User: The target is a curlin-associated protein from Pseudomonas: MRNARRPRWMGLAAALLLSSALGSHAADLVPEARYAGIAPAGSRVDLSQIGTNNRATVDQSGTRQRLVQVQSGTANIASISQSGNYNAATAQQSGYGNVLDLTQSGYNNQAAVVQAGTANQANVVQSGAYNQAYVGQYGQGNQANVSQNGFGGTVIVNQYGNNMNATVTQQ

The starting design is a 73-residue minibinder: MEDYIELVVKGEDNILQILILDLKSGNIFSLKYEDKKLKFKSKEKEEVIEDPKDGLYPFKVNGKTYYVKFKIQ

A model of the two together, with the target as the first chain:
Amino acid sequence: MRNARRPRWMGLAAALLLSSALGSHAADLVPEARYAGIAPAGSRVDLSQIGTNNRATVDQSGTRQRLVQVQSGTANIASISQSGNYNAATAQQSGYGNVLDLTQSGYNNQAAVVQAGTANQANVVQSGAYNQAYVGQYGQGNQANVSQNGFGGTVIVNQYGNNMNATVTQQ
Amino acid sequence: MEDYIELVVKGEDNILQILILDLKSGNIFSLKYEDKKLKFKSKEKEEVIEDPKDGLYPFKVNGKTYYVKFKIQ
């Protein structure tokens, strides 16, 4: 037994970084790539990638973090970082070239992001506790920036259409 | 309060909806851009700005003023 050899679920961030990034192969066209597991200290990632050249970077630290992530289509990029405790995220990207940056730090923050379309960008930062964020982008070229740094706030942003920018900071 | 809301919209078929719960004050309010109207709504009132221009729009809920920076491209 190697000290570098952990159960597959304990090395989630490293395994997820390699799944779609090597995808110049025909295997990028398979309907679904999945990774699900329980990381150290009760954290969980459920990742599904369908299509070509989708990229997911997941970094979980602390305890009992939860992530459900689905990328479907082409060239969708997600970078998700969870630190602290009991943070939960759901991310769904459908279409082409959507970009998500999601950072949760602190305690029991919840985020859900849906990007459906082309070249939508979402940046969600939650620090603090019990914050809830929802971002829905449906169309092309929309930008959403949500920052929550307080206690118990809720922000919902929905964009239907094209080339909109919404920035919400709640403290 | 350091809360900040900025909206940039383009074209007349776009819909933007934001809902805010501000737990420090207990206020709940929403704003929506649709059909060339910018609507601000709380439990007790609704304000509608037709054909809004670029600017900073105040909206008062229970004595607290929220500011929304709005731009149309």
């Amino acid at each position: 037994m190697r000290n570098a050899r952990r159960p597959r679920w304990m090395g989630l961030a490293a395994a997820l970084l390699l799944s779609s990034a090597l995808g110049s192969h025909a295997a990028d066209l398979v309907p679904e790539a999945r990774y699900a597991g329980i990381a150290p200290a009760g954290s969980r990632v459920d990742l599904s990638q369908i299509g070509t050249n989708n990229r997911a970077t997941v970094d979980q630290s602390g305890t009992r973090q939860r992530l459900v992530q689905v990328q479907s289509g082409t060239a969708n990029i997600a970078s998700i970082s969870q630190s602290g405790n009991y943070n939960a995220a759901t991310a769904q990207q459908s279409g082409y070239g959507n970009v998500l940056d999601l950072t949760q730090s602190g305690y029991n923050n919840q985020a859900a992001v849906v990007q459906a379309g082309t070249a939508n960008q979402a940046n969600v930062v939650q620090s603090g506790a019990y914050n809830q964020a929802y971002v829905g982008q449906y169309g092309q070229g929309n930008q959403a920036n949500v920052s929550q740094n307080g206690f118990g706030g809720t922000v919902i942003v929905n964009q239907y259409g094209n080339n909109m920018n919404a920035t919400v900071t709640q403290q | 309060m350091e809360d900040y809301i900025e909206l940039v919209v383009k074209g007349e078929d776009n819909i933007l909806q934001i809902l805010i719960l501000d737990l420090k004050s207990g206020n709940i309010f929403s704003l929506k851009y649709e059909d060339k109207k910018l609507k601000f709504k709380s439990k007790e009132k609704e304000e509608v700005i037709e054909d809004p221009k670029d600017g900073l729009y105040p909206f008062k809920v229970n004595g607290k003023t929220y500011y929304v920076k709005f731009k149309i491209q």

Where do they meet?

Model: At the target's C-terminal end, on strands T154–Y160 and N165–Q170 and the adjoining loops. The binder's first strand pairs with the later stretch, and its second with the earlier one. All structures and binding effects here are computed, not measured. Each design is compared with the template, meaning the best design so far.

User: Binder loop residue D3 rests on target Q170 and hydrogen-bonds to the backbone of Q171. Which way does predicted binding move with D3→P?

Model: Sharply downward, and no reliable pose emerges. Proline cannot make aspartate's side-chain hydrogen bonds, and it may also constrain the approach to the first strand.

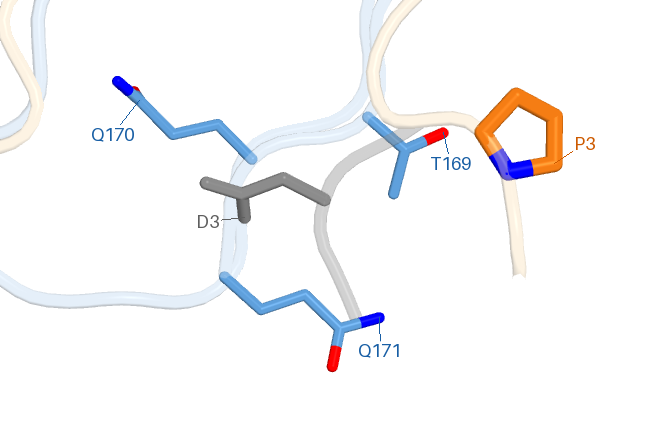
D3→P on the template's pose near target T169, Q170 and Q171, with the old side chain gray, the new one orange and target residues blue. These views use one predicted model apiece and draw its polar contacts as dashes; the discussion ignores those that don't recur across predictions.

User: Binder N14, in a loop, touches target G161 and M164 and hydrogen-bonds to N162's backbone. L21 pairs with and lies against T154, and its backbone bonds to Q170. What do N14→L and L21→M together do?

Model: They greatly weaken predicted binding, leaving the pose uncertain. Leucine lacks the amide that probably anchors N14, though methionine could share the blame.

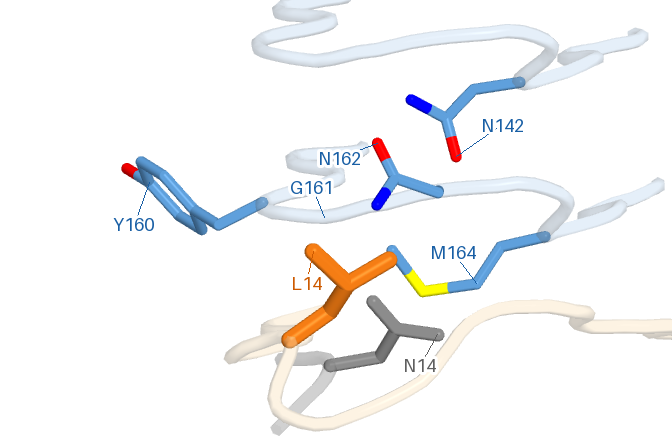
N14→L on the template's pose, near target Y160, G161, N162 and M164.

User: In the binder's second strand, I18 contacts target V157 and V168, while L21 sits on T154. Would I18→L with L21→N compromise the hold?

Model: Yes, severely, according to the prediction, which gives no dependable pose. Both mutations bring in residues less inclined to form strands, and asparagine also gives up nonpolar surface. Either could be responsible.

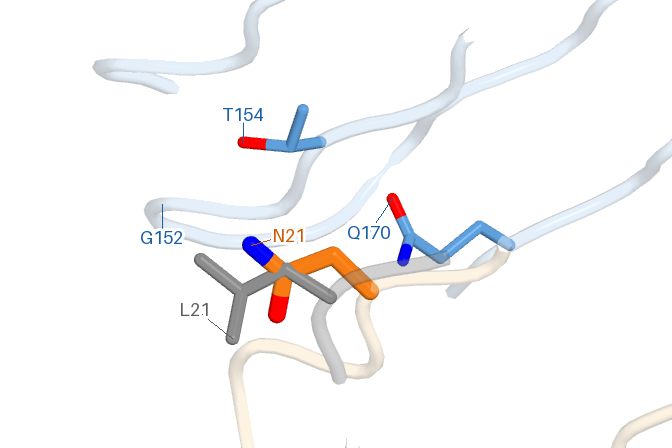
L21→N on the template's pose, near target G152, T154 and Q170.

User: Binder Y4 lies on target T167 and pairs with T169, and Q17 pairs with N158. Is a design with Y4→W and Q17→E a poorer binder than the template?

Model: Yes, it is predicted to be poorer, and its placement is uncertain. Both backbones could still pair in principle, so the added bulk or the new negative charge may be the cause.

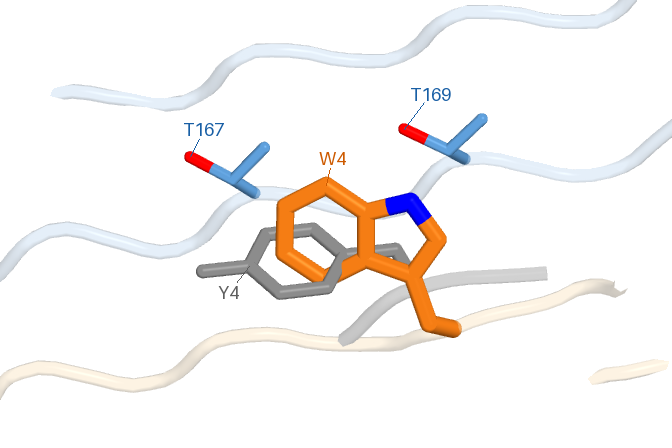
Y4→W beside target T167 and T169.

User: Binder K10, in the loop between the two strands, leans on target N163. How does K10→S compare with the template?

Model: It far outperforms it in predicted affinity and becomes the new template. Serine hydrogen-bonds to the backbone of target N162. A short polar side chain probably fits this turn better than a long, flexible, charged one.

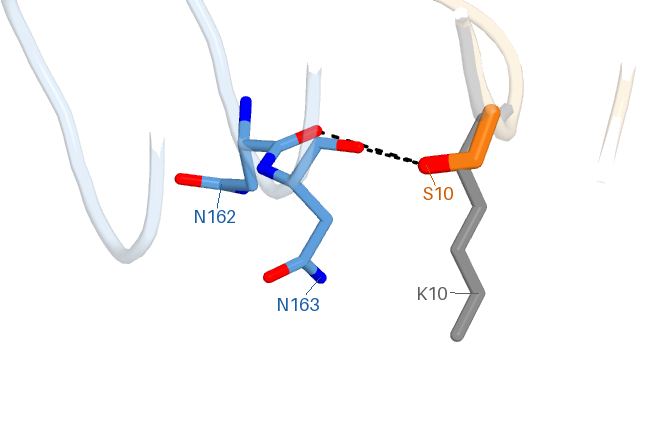
K10→S beside target N162 and N163.

User: Binder L16, in the second strand, touches target A166. In which direction does L16→Y shift binding?

Model: Predicted binding deteriorates steeply, with no trustworthy pose. The space between the paired strands may be too tight for tyrosine's ring and hydroxyl.

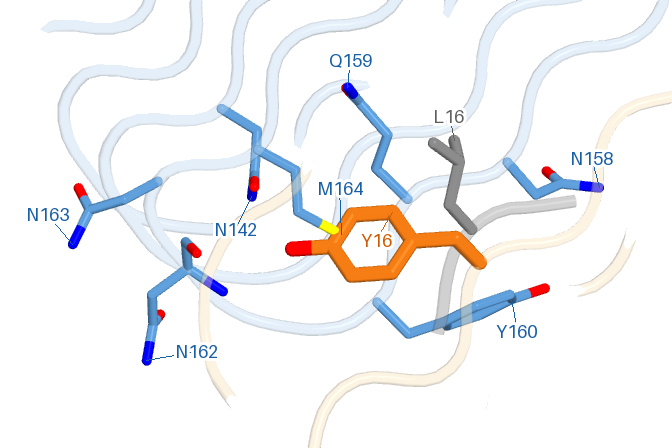
L16→Y on the template's pose, near target N158, Q159, Y160 and M164.

User: Binder E6 pairs with target T167, and I15 both pairs with Y160 and lies against it. What do E6→P and I15→L do?

Model: They weaken modelled binding drastically, and the pose is unresolved. Proline has no backbone NH for strand pairing, which makes it the likelier cause, but leucine is not tested alone.

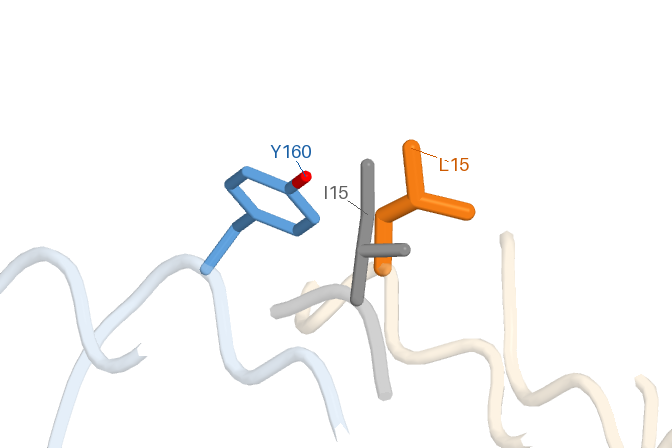
I15→L on the template's pose, beside target Y160.

User: Binder I5, in the first strand, contacts target V168. Would I5→S, together with I15→Q beside Y160, loosen the hold?

Model: Yes, the predicted loss is large, and no convincing pose forms. Two branched, strand-favoring hydrophobic residues become polar, which plausibly costs both packing and strand stability.

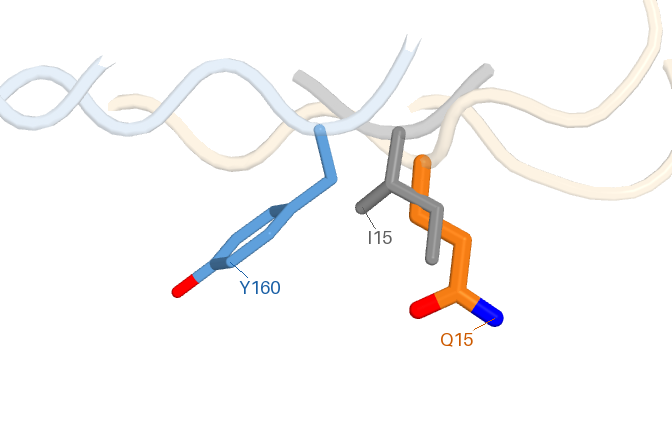
I15→Q on the template's pose, beside target Y160.

User: Binder L19 pairs with and rests on target I156, while D22 only grazes Q170. Does L19→R with D22→E make a poorer binder?

Model: Yes, a much poorer one by prediction, with no settled pose. Arginine's charge may suit the nonpolar I156 badly, although a contribution from glutamate cannot be excluded.

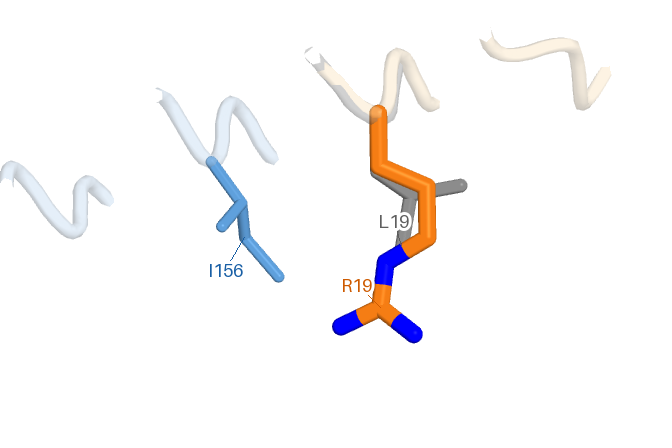
L19→R on the template's pose, beside target I156.

User: Two binder loop residues come next: M1 touches target Q171, and L23 touches F151 and G152. How does M1→W with L23→G compare?

Model: It outperforms the template in predicted affinity, so both mutations carry forward. W1 makes no consistent target contact here, and G23 only brushes F151, G152 and G153. These contacts do not explain the gain.

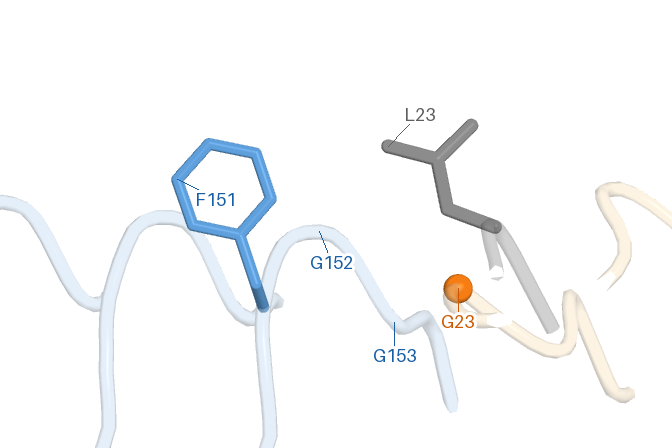
L23→G beside target F151, G152 and G153.

User: In this template, binder S10 only skims target N162 and N163, and L19 still sits on I156. Which way does binding go with S10→P and L19→F?

Model: Upward: predicted binding improves, and this design becomes the template. P10 nestles against N163 and M164. F19 keeps the backbone pairing and covers T154 as well as I156. Elsewhere, binder L16 loses contact with A166, and I18 with V157. Proline may steady the loop while the ring covers more of the strand, but their contributions cannot be separated.

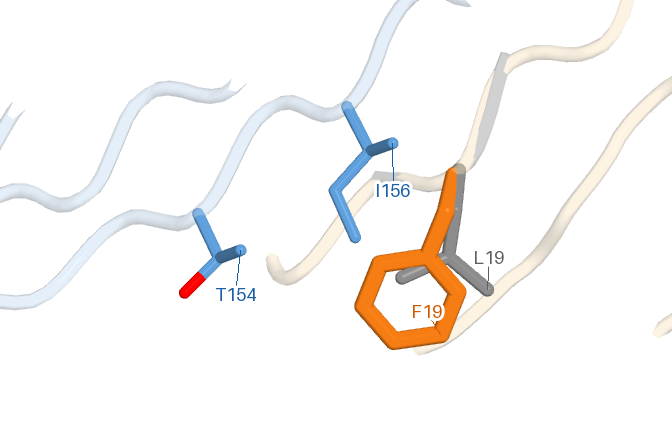
L19→F beside target T154 and I156.

User: Binder E2, in the N-terminal loop, lightly touches target T169 and Q171. What does E2→H do?

Model: Nothing notable: predicted binding holds steady, and the template keeps E2. Histidine makes the same faint contacts, while binder Y4 loses its packing against T167. Position 2 seems too peripheral for this swap to matter.

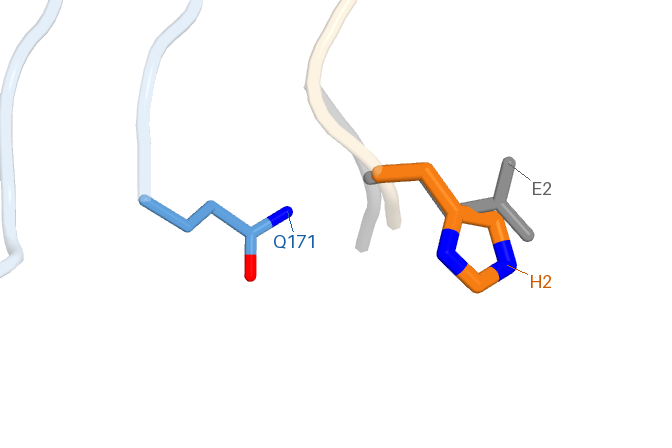
E2→H beside target Q171.

User: Binder L7, in the first strand, contacts target A166. Would L7→F compromise the hold?

Model: Yes, the hold is expected to weaken. Phenylalanine still touches A166, so the contacts offer no clear explanation. The larger, stiffer ring may simply fit less comfortably.

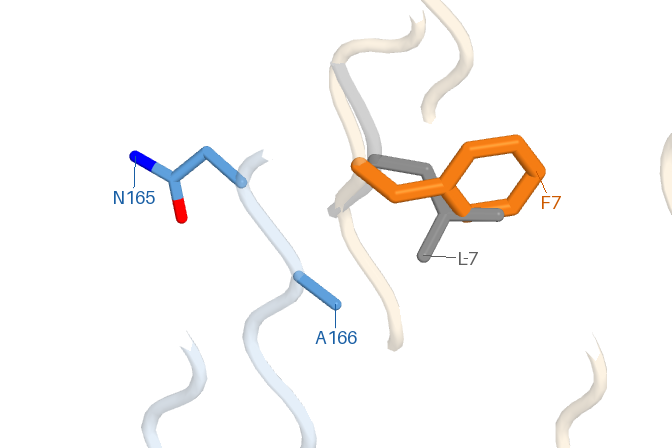
L7→F beside target N165 and A166.

User: Binder P10 sits against target N163 and M164, and I20, in the second strand, against V155. Is P10→W with I20→T a poorer binder?

Model: Yes, far poorer in the prediction, and without a credible pose. Tryptophan may crowd the turn, and threonine offers V155 a smaller, more polar partner. Either might account for it.

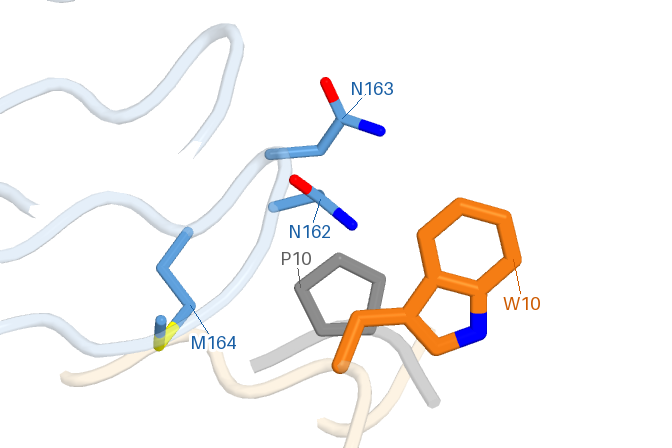
P10→W on the template's pose, near target N162, N163 and M164.

User: With P10 on target N163 and M164, and binder Q17 paired with N158, how does P10→M with Q17→M compare?

Model: It falls far short of the template in predicted affinity. M10 touches only N163, and binder V9 also loses M164. The new M17 keeps the pairing and reaches Y160, while I18 regains V157. Looser packing around M164 may outweigh those additions, though neither mutation is isolated.

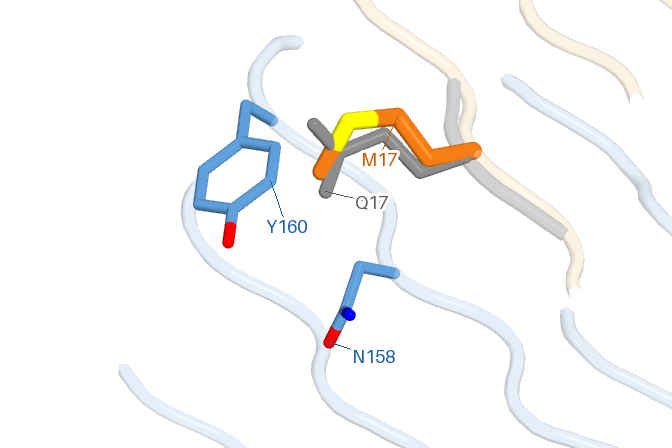
Q17→M beside target N158 and Y160.

User: Which design is best overall?

Model: The one carrying M1→W, K10→P, L19→F and L23→G. It is predicted to bind far better than the start, with a confidently modelled interface in which W1 does touch target Q171.

Its sequence is: WEDYIELVVPGEDNILQIFILDGKSGNIFSLKYEDKKLKFKSKEKEEVIEDPKDGLYPFKVNGKTYYVKFKIQ

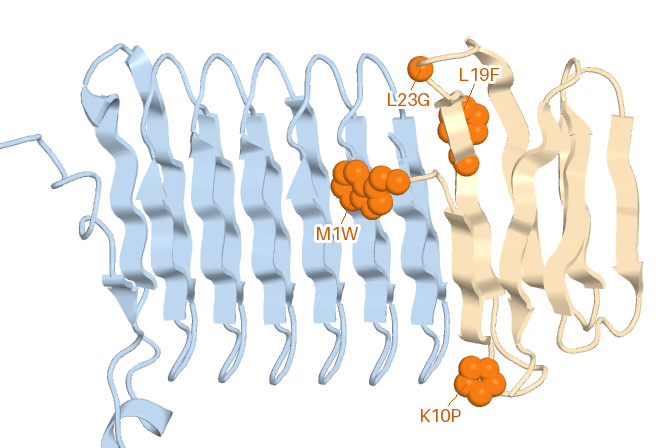
The final complex, with the target pale blue, the binder pale orange and side chains that differ from the start as orange spheres.

User: What does this target want from a binder?

Model: The predictions favor two strands with intact backbone pairing: binder Y4, E6 and V8 along target T169, T167 and N165, and binder I15, Q17, F19 and L21 along Y160, N158, I156 and T154.

They favor aliphatic side chains at binder positions 5, 7, 18 and 20, facing target V168, A166 and V155, and also at 15, 16 and 21. Position 19 accommodates leucine or phenylalanine over I156. In the loops, they favor a compact serine or proline at 10, with D3 and N14 kept for their hydrogen bonds to the target's backbone. Position 2 tolerates histidine, and 23 can be as small as glycine.

They argue against proline at 3 and aromatic rings at 7 or 16. On the weaker evidence of paired mutations, they also disfavor proline within a pairing strand, long or bulky residues at 10, and polar or charged replacements for the hydrophobic strand residues.